Researcher: The target is an antibiotic biosynthesis monooxygenase from Alphaproteobacteria, and the binder is a nanobody, with each chain numbered straight along its sequence.
Target sequence: MFTRTALFEGKILEGQEDAFFSAVEERLLPIWQRLPRAQNVRLYRPVRRDADAPEIFLVLEIDYPSIEAIEEAMASPERELAKSAHEAIMSMYEGRHYHLVSRRLADARPSD
Starting nanobody: EVQLVESGGGLVQAGGSLRLSCVASGITNAFQYAAWYRQPPGNERDWVATIDPWTTGYADSVKGRFTVSRDNAKNTLYLQMNSLEPEDTATYYCWDFDTKIWGQGTLVTVSS

In silico complex, binder last:
């Protein structure tokens, strides 16, 4: 099990927070859900961070069964849809986004 | 049975225009998420344009010259091609992301 994580670093422009998250949820999420081989899609709006941590304002996680599945998704027509839709929201924030791909090491339940 | 049928291809001189159509049968509300691709003679299929409910996207080589659109009432996807160049010579295919079907293709030949 692998997760491709997108981290959006910077800030949403003043007064555009509601519009930004509405656009992400209404326009981008349906496209991300169509990516081939994707098994799960998770969005997070960070609400707190340590004082010296990067200013991340959006986290996207997409689960895939393998590295090969991620490569298939990244070469897909659905990826071109996602790029076009992302351009429509780029005016609402300043900053950059970048990715990491992680292998799941554990999926453990909390102790009661 | 879902089928996609492209039409409107033909021979046209450089600088000319054509409008391609892709009609879906066996399904309603086709082309909510859709694309046009083209395959030049002896080459791979290349992405041309995408459309979703909010936006469109274009390959750099066709931006400003081609326009993708749809008519939901006619279950039809369109590609308006203006200022055609010999390099636009290809078989053009439509693609529907929800049914994941290709059409049969329509040949466009642009003479110099």
């Amino acid at each position: 099990m692998f997760t491709r994580t997108a981290l959006f670093e910077g800030k949403i422009l003043e007064g555009q927070e509601d519009a930004f998250f509405s656009a992400v949820e209404e326009r981008l999420l349906p496209i991300w859900q169509r990516l081939p081989r994707a098994q799960n899609v998770r969005l997070y709006r960070p609400v707190r961070r340590d004082a010296d941590a990067p200013e991340i304002f959006l986290v996207l996680e997409i689960d895939y069964p393998s590295i090969e599945a991620i490569e298939e998704a990244m070469a897909s027509p659905e990826r071109e849809l996602a790029k076009s839709a992302h351009e429509a929201i780029m005016s609402m924030y300043e900053g950059r986004h970048y990715h990491l791909v992680s292998r799941r090491l554990a999926d453990a339940r909390p102790s009661d | 049975e879902v089928q996609l049928v492209e039409s409107g291809g033909g021979l046209v001189q450089a600088g000319g225009s054509l409008r391609l159509s892709c009609v879906a049968s066996g399904i309603t509300n086709a082309f909510q998420y859709a694309a046009w691709y083209r395959q030049p003679p002896g080459n791979e299929r290349d992405w041309v344009a995408t459309i979703d409910p909010w936006t469109t996207g274009y390959a750099d080589s066709v931006k400003g010259r081609f326009t993708v659109s749809r008519d939901n009432a006619k279950n039809t996807l369109y590609l308006q091609m203006n200022s055609l160049e010999p390099e636009d010579t290809a078989t053009y295919y439509c693609w529907d992301f929800d049914t994941k079907i290709w059409g049969q293709g329509t040949l466009v030949t642009v003479s110099s």
Every structure and every binding outcome we discuss is a computer prediction, not a laboratory measurement. The first mutant has two swaps: D to W at position 52 in CDR2 and D to E at position 98 in CDR3. How does it do?

Modeller: It is predicted to impair binding, so the starting design stays the current lead. There, D98 forms a salt bridge with the target's R34, while D52 only grazes I31, L81 and A85. The mutant's interface can't be modelled with confidence, so its new contacts are unknown. Perhaps bulky W52 fits poorly, but E98 arrives with it and the two can't be separated.

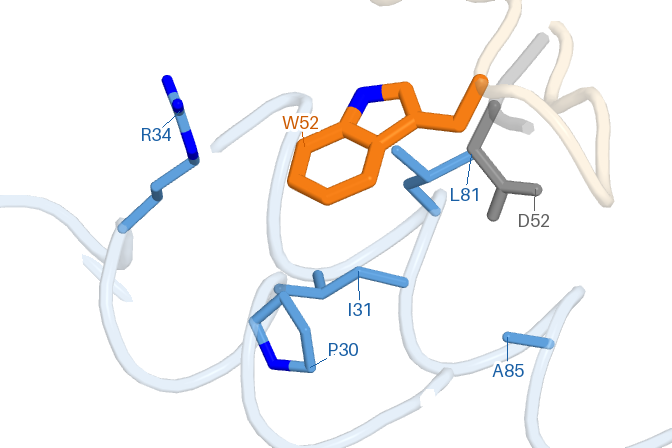
D to W at position 52, old side chain gray and new one orange, with target residues P30, I31, R34, L81 and A85 in blue. Only one of the repeated predictions is pictured each time, with dashes for its possible hydrogen bonds; the discussion ignores those that don't recur across predictions.

Researcher: Next, Y to N at position 33 in CDR1, with G to L at position 57 in CDR2.

Modeller: The predicted effect is negative, and the current lead is unchanged. Y33 lies against the target's I31, R34 and L81, whereas G57 makes only slight contact with S84. No reliable interface emerges for the mutant. N33 is smaller and lacks an aromatic ring, which may cost contact with I31 and L81, though L57 could share the blame.

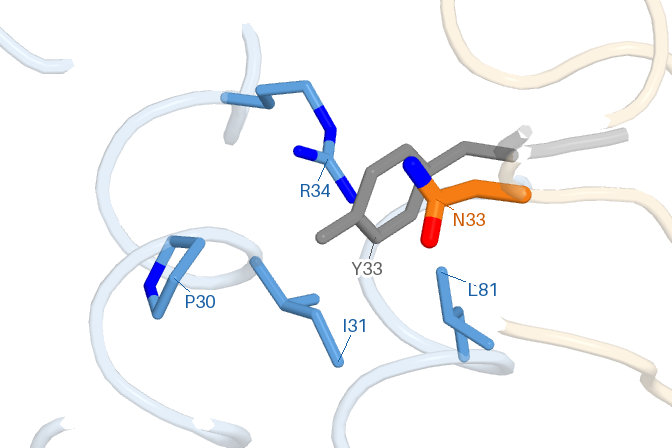
Y to N at position 33, shown with target residues P30, I31, R34 and L81.

Researcher: What if position 33 keeps its ring, Y to F, and position 97 in CDR3 goes from F to Y?

Modeller: That mutant is computed to be unfavorable, and the current lead stands. The old F97 sits against the target's P77, E78 and L81, near where Y33 meets I31, R34 and L81. Again the model gives no trustworthy new contacts. One swap removes a hydroxyl and the other adds one, and this result alone can't say which matters.

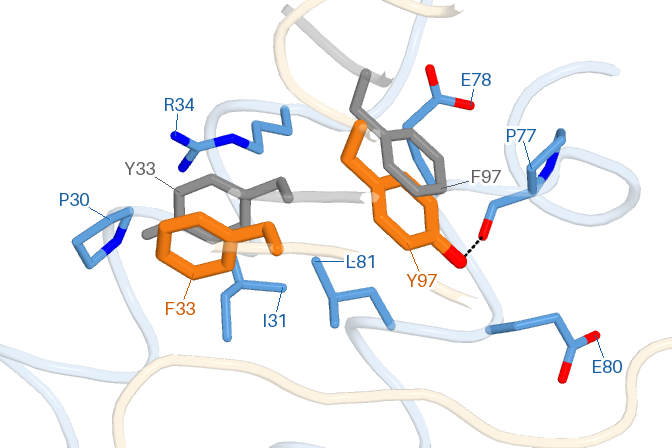
Y to F at position 33 and F to Y at position 97, with target residues P30, I31, R34, P77, E78, E80 and L81.

Researcher: Now two neighbors in CDR2: W to Y at position 54 and T to N at position 55.

Modeller: This pair is predicted to improve binding and becomes the current lead. W54 covers the target's E26 and R27; Y54 still does, and adds a hydrogen bond to E26. T55 rests on S84, while N55 hydrogen-bonds to that residue's backbone. The extra polar contacts may explain the gain, but the swaps come together, so neither earns the credit alone.

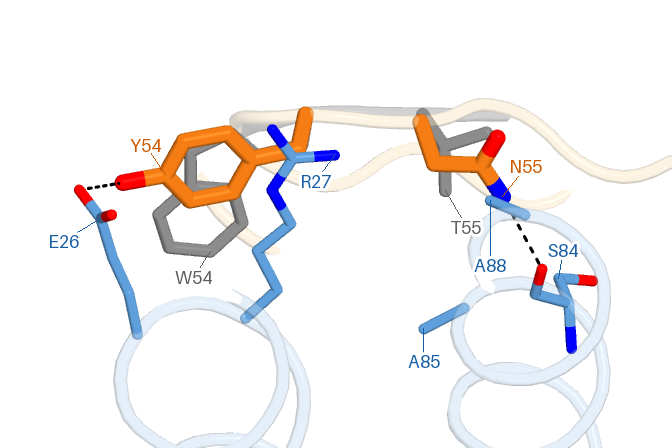
W to Y at position 54 and T to N at position 55, with target residues E26, R27, S84, A85 and A88.

Researcher: Take Y54 back to W, and make F to Y at position 97 again.

Modeller: The modelled interaction gets much weaker, so Y54 and F97 stay in the current lead. W54 would give up the hydrogen bond to E26, and Y97 would put a hydroxyl where F97 meets P77, E78 and L81. The mutant's own interface is too uncertain to read, so the contacts don't settle which swap does the damage.

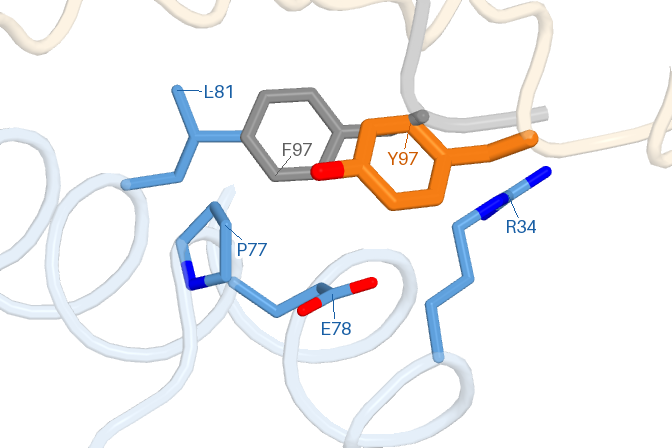
F to Y at position 97, with target residues R34, P77, E78 and L81.

Researcher: A single swap this time: G to Q at position 57.

Modeller: It is superior by the computed score, and by a wide margin, so Q57 joins the current lead. G57 has no side chain and makes only marginal contact with the target's S84. Q57 lies against S84 and hydrogen-bonds to E87, probably because it is long and polar enough to do both. The binder's W95 also gains contact with E78 and L81, while Y33 loses R34 and F97 loses P77.

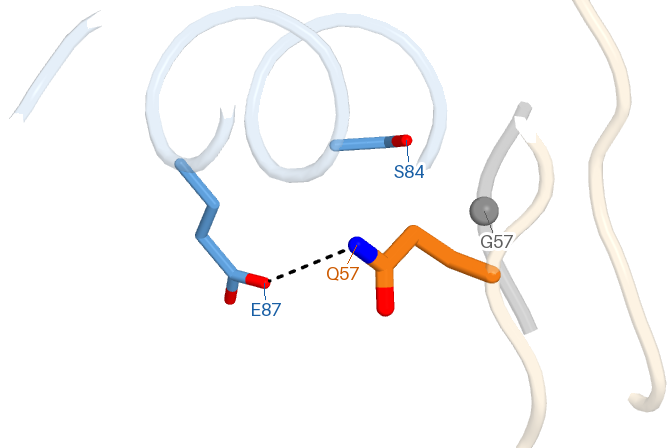
G to Q at position 57, with target residues S84 and E87.

Researcher: Y to F at position 54, with F to W at position 97?

Modeller: Binding is predicted to be severely impaired, and the current lead holds. F54 keeps the contact with the target's R27 that Y54 makes in this lead. W97 still touches R34 and L81 and keeps its backbone hydrogen bond to R34, but it trades I31 and E78 for P30. The larger ring may fit less well there, though F54 isn't cleared by this pair.

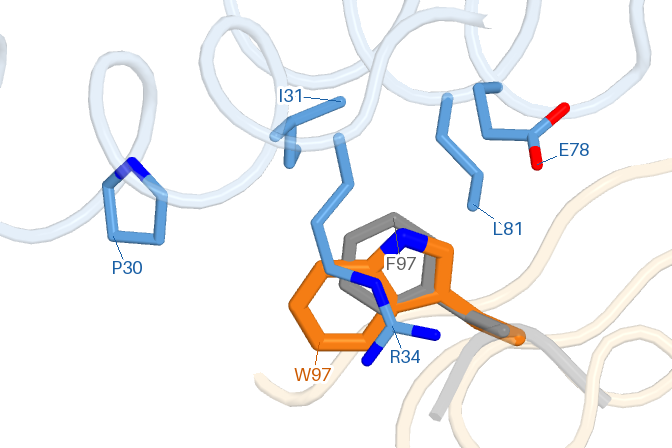
F to W at position 97, with target residues P30, I31, R34, E78 and L81.

Researcher: And Y to W at position 54 by itself?

Modeller: The predicted effect is close to neutral, so Y54 remains in the current lead. W54 reaches both E26 and R27 on the target, where Y54 touches only R27. Elsewhere, T50 gains a hydrogen bond to S84 and N55 settles on A88, but N55 loses its hydrogen bond to S84 and Q57 loses its own to E87. Those gains and losses may roughly cancel.

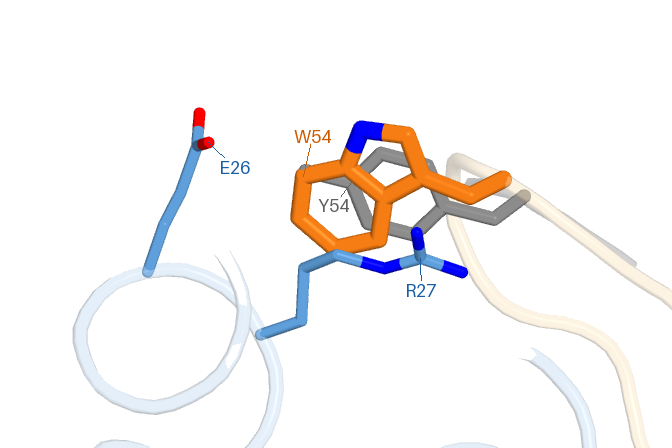
Y to W at position 54, with target residues E26 and R27.

Researcher: Next, Y to F at position 33 and I to D at position 51 in CDR2.

Modeller: This one is computed to be highly unfavorable, and the current lead stays. Y33 leans on the target's I31 and L81, and I51 just touches L81. The new contacts can't be modelled reliably. A negative charge at 51, close to greasy L81, is a plausible problem, but F33 changes at the same time.

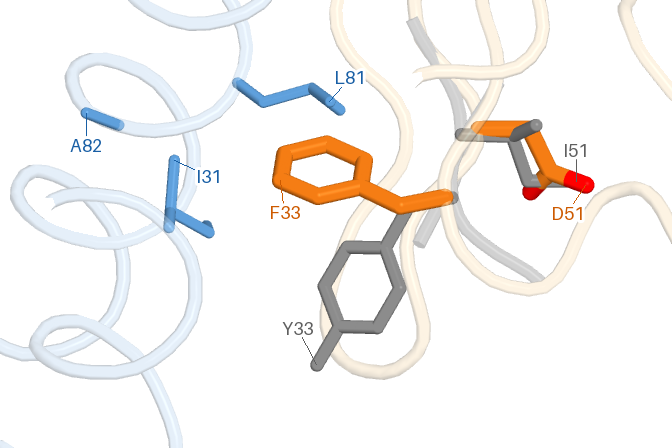
Y to F at position 33 and I to D at position 51, laid onto the earlier design's pose, with target residues I31, L81 and A82.

Researcher: W to L at position 95, in CDR3, alone.

Modeller: The modelled interaction becomes far weaker, so W95 stays. It spans the target's P77, E78 and L81, and no dependable interface is predicted once it is gone. With only one swap, the loss belongs to this position. Leucine is nonpolar too, so the likely shortfall is the size and aromatic surface of tryptophan.

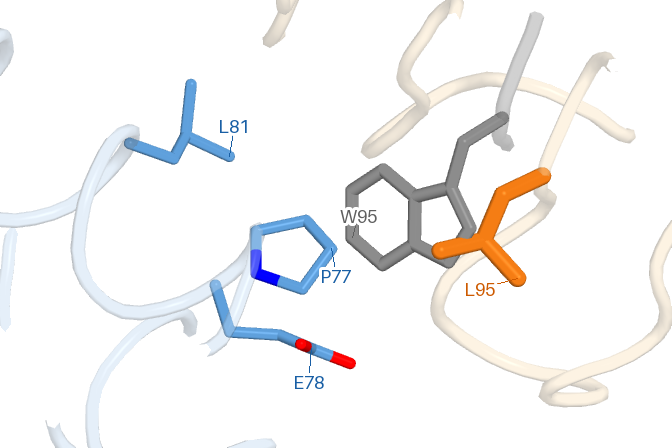
W to L at position 95, with target residues P77, E78 and L81.

Researcher: Y to N at position 54, also alone.

Modeller: It is inferior by the computed score, with a large drop, and the current lead keeps Y54. The tyrosine lies over the target's R27. Asparagine is polar but small and has no ring, so it probably can't cover the arginine as well, though the mutant's actual contacts are unclear.

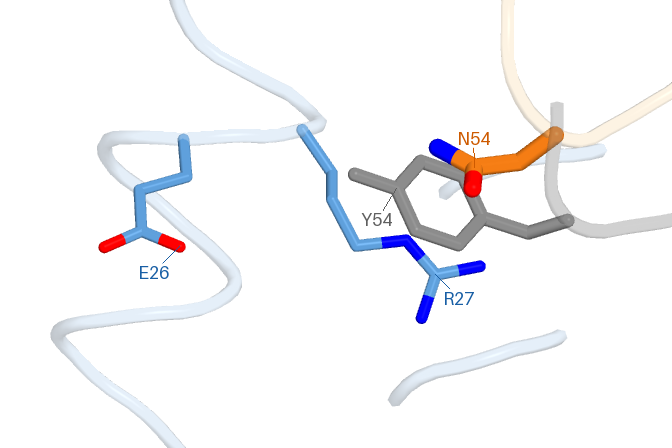
Y to N at position 54, with target residues E26 and R27.

Researcher: What about G at both 54 and 55, replacing Y and N?

Modeller: Binding is predicted to suffer badly, and neither swap is kept. Y54 covers the target's R27 and N55 hydrogen-bonds to S84; glycine has no side chain to do either job. That is the likely reason, even without a confident interface for the mutant. The loss at 54 fits the previous result, but the share due to 55 is unknown.

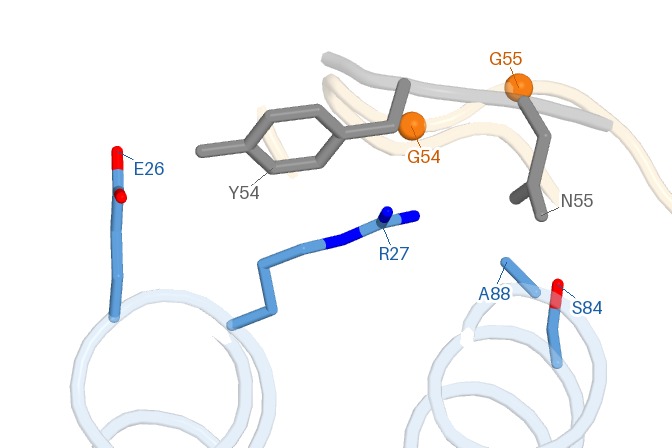
Y to G at position 54 and N to G at position 55, laid onto the earlier design's pose, with target residues E26, R27, S84 and A88.

Researcher: Try Y to F at position 33 with F to Y at position 97 again, now on this lead.

Modeller: The predicted effect is strongly negative, so the current lead stays put. Here F97 touches the target's I31, R34, E78 and L81, and its backbone hydrogen-bonds to R34. What replaces those contacts isn't clear. Y97 has now appeared in three poorly scoring pairs, which raises suspicion of its added hydroxyl without proving it.

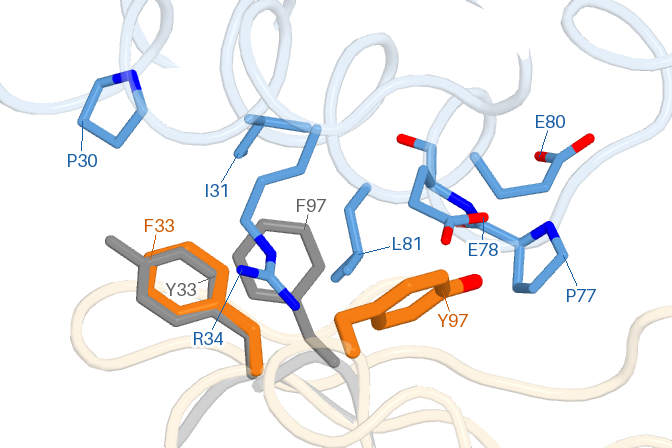
Y to F at position 33 and F to Y at position 97, laid onto the earlier design's pose, with target residues P30, I31, R34, P77, E78, E80 and L81.

Researcher: Y to W at position 54 once more, this time with F to L at position 97.

Modeller: This mutant is predicted to improve binding and becomes the current lead. W54 again covers the target's E26 and R27, with the same rearrangement around S84, A88 and E87 as before. L97 keeps R34, E78 and L81 but loses I31 and the backbone hydrogen bond to R34; D98 loses one there too. Since W54 alone is near neutral, L97 probably brings the gain, perhaps as a smaller nonpolar fit, though the contact list doesn't show why.

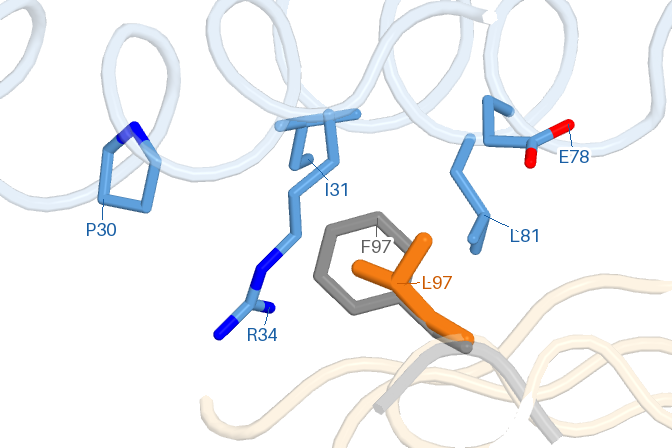
F to L at position 97, with target residues P30, I31, R34, E78 and L81.

Researcher: Now Y to F at position 33 and T to S at position 50 in CDR2.

Modeller: The score hardly moves, so the current lead keeps Y33 and T50. F33 still meets the target's I31 but not L81. S50 keeps the hydrogen bond to S84 while losing contact with E80 and L81. Both swaps are small trims that preserve the main chemistry, which may be why the pair is tolerated.

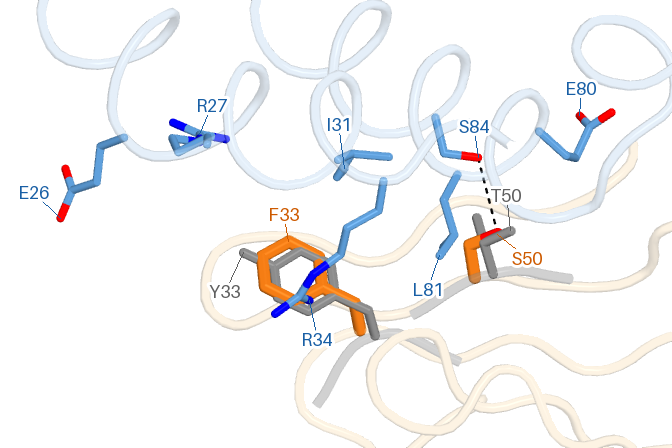
Y to F at position 33 and T to S at position 50, with target residues E26, R27, I31, R34, E80, L81 and S84.

Researcher: Q back to G at position 57, plus D to Y at position 98?

Modeller: The pair is computed to be favorable and becomes the current lead. G57 returns to a slight touch on the target's S84. D98 gives up its salt bridge with R34, and Y98 lies against that arginine instead. Y33 also gains a hydrogen bond to the backbone of R27, and L97 regains I31. Y98's broad ring may suit R34, but the swaps aren't tested apart.

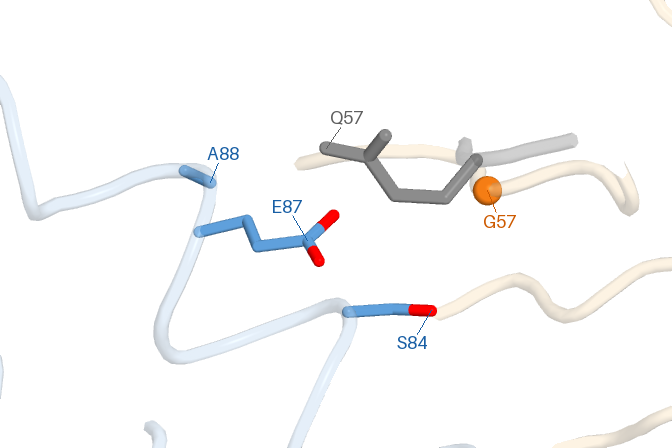
Q to G at position 57, with target residues S84, E87 and A88.

Researcher: Last, Y to R at position 33 and L to Y at position 97.

Modeller: The modelled interaction gets drastically weaker, and the current lead survives. Y33 meets I31, L81 and the R27 backbone; L97 meets I31, R34, E78 and L81. The mutant's contacts can't be trusted. R33 would bring positive charge close to the target's R27 and R34, a likely source of repulsion, but Y97 is a suspect as well.

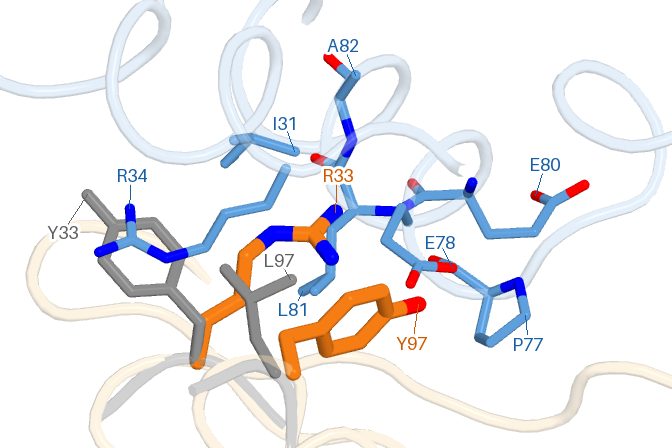
Y to R at position 33 and L to Y at position 97, laid onto the earlier design's pose, with target residues I31, R34, P77, E78, E80, L81 and A82.

Researcher: So which design ends up best overall?

Modeller: The one with G57 and Y98, predicted to be a large improvement on the start. Positions 54 and 57 are back to their original W and G, so the net changes are N55, L97 and Y98.
Final nanobody: EVQLVESGGGLVQAGGSLRLSCVASGITNAFQYAAWYRQPPGNERDWVATIDPWNTGYADSVKGRFTVSRDNAKNTLYLQMNSLEPEDTATYYCWDLYTKIWGQGTLVTVSS

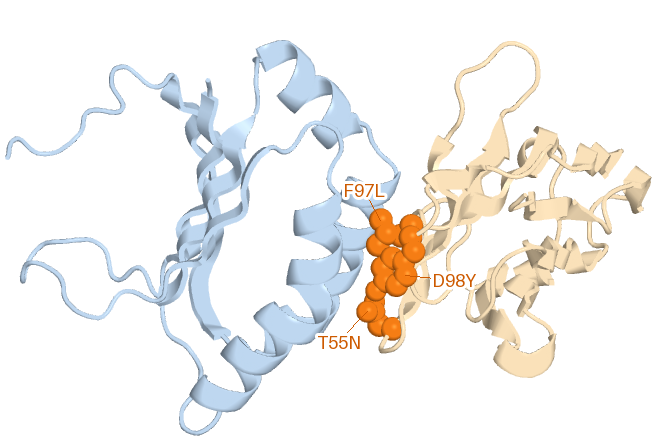
The whole final complex, target pale blue and nanobody pale orange, with side chains that differ from the start as orange spheres.

Researcher: What does this target want from a binder?

Modeller: The predictions favor nonpolar and aromatic side chains over the target's I31, L81 and P77, with partners for the charged residues around them. W95 is the clearest requirement, since leucine fails there alone. Position 54 needs a large ring over E26 and R27: W and Y score alike, and N does badly.

At 97, leucine looks best. Tyrosine fares poorly in every pair tried, and so does tryptophan in its one pair, so added polarity or bulk there is a risk. Position 33 favors tyrosine; phenylalanine is tolerated beside S50, while N and R appear only in losing pairs.

Near R34, Y98 can apparently replace an acidic side chain. K100, never varied, pairs with E78. N55 belongs to a favorable pair, and T50 or S50 can hydrogen-bond to S84. Q57 helps greatly in one background, yet the final design does without it, so a swap's value depends on its surroundings. Avoid stripping CDR2 to glycine at 54 and 55, and be wary of D51 and W52, though their pairs leave the blame unsettled.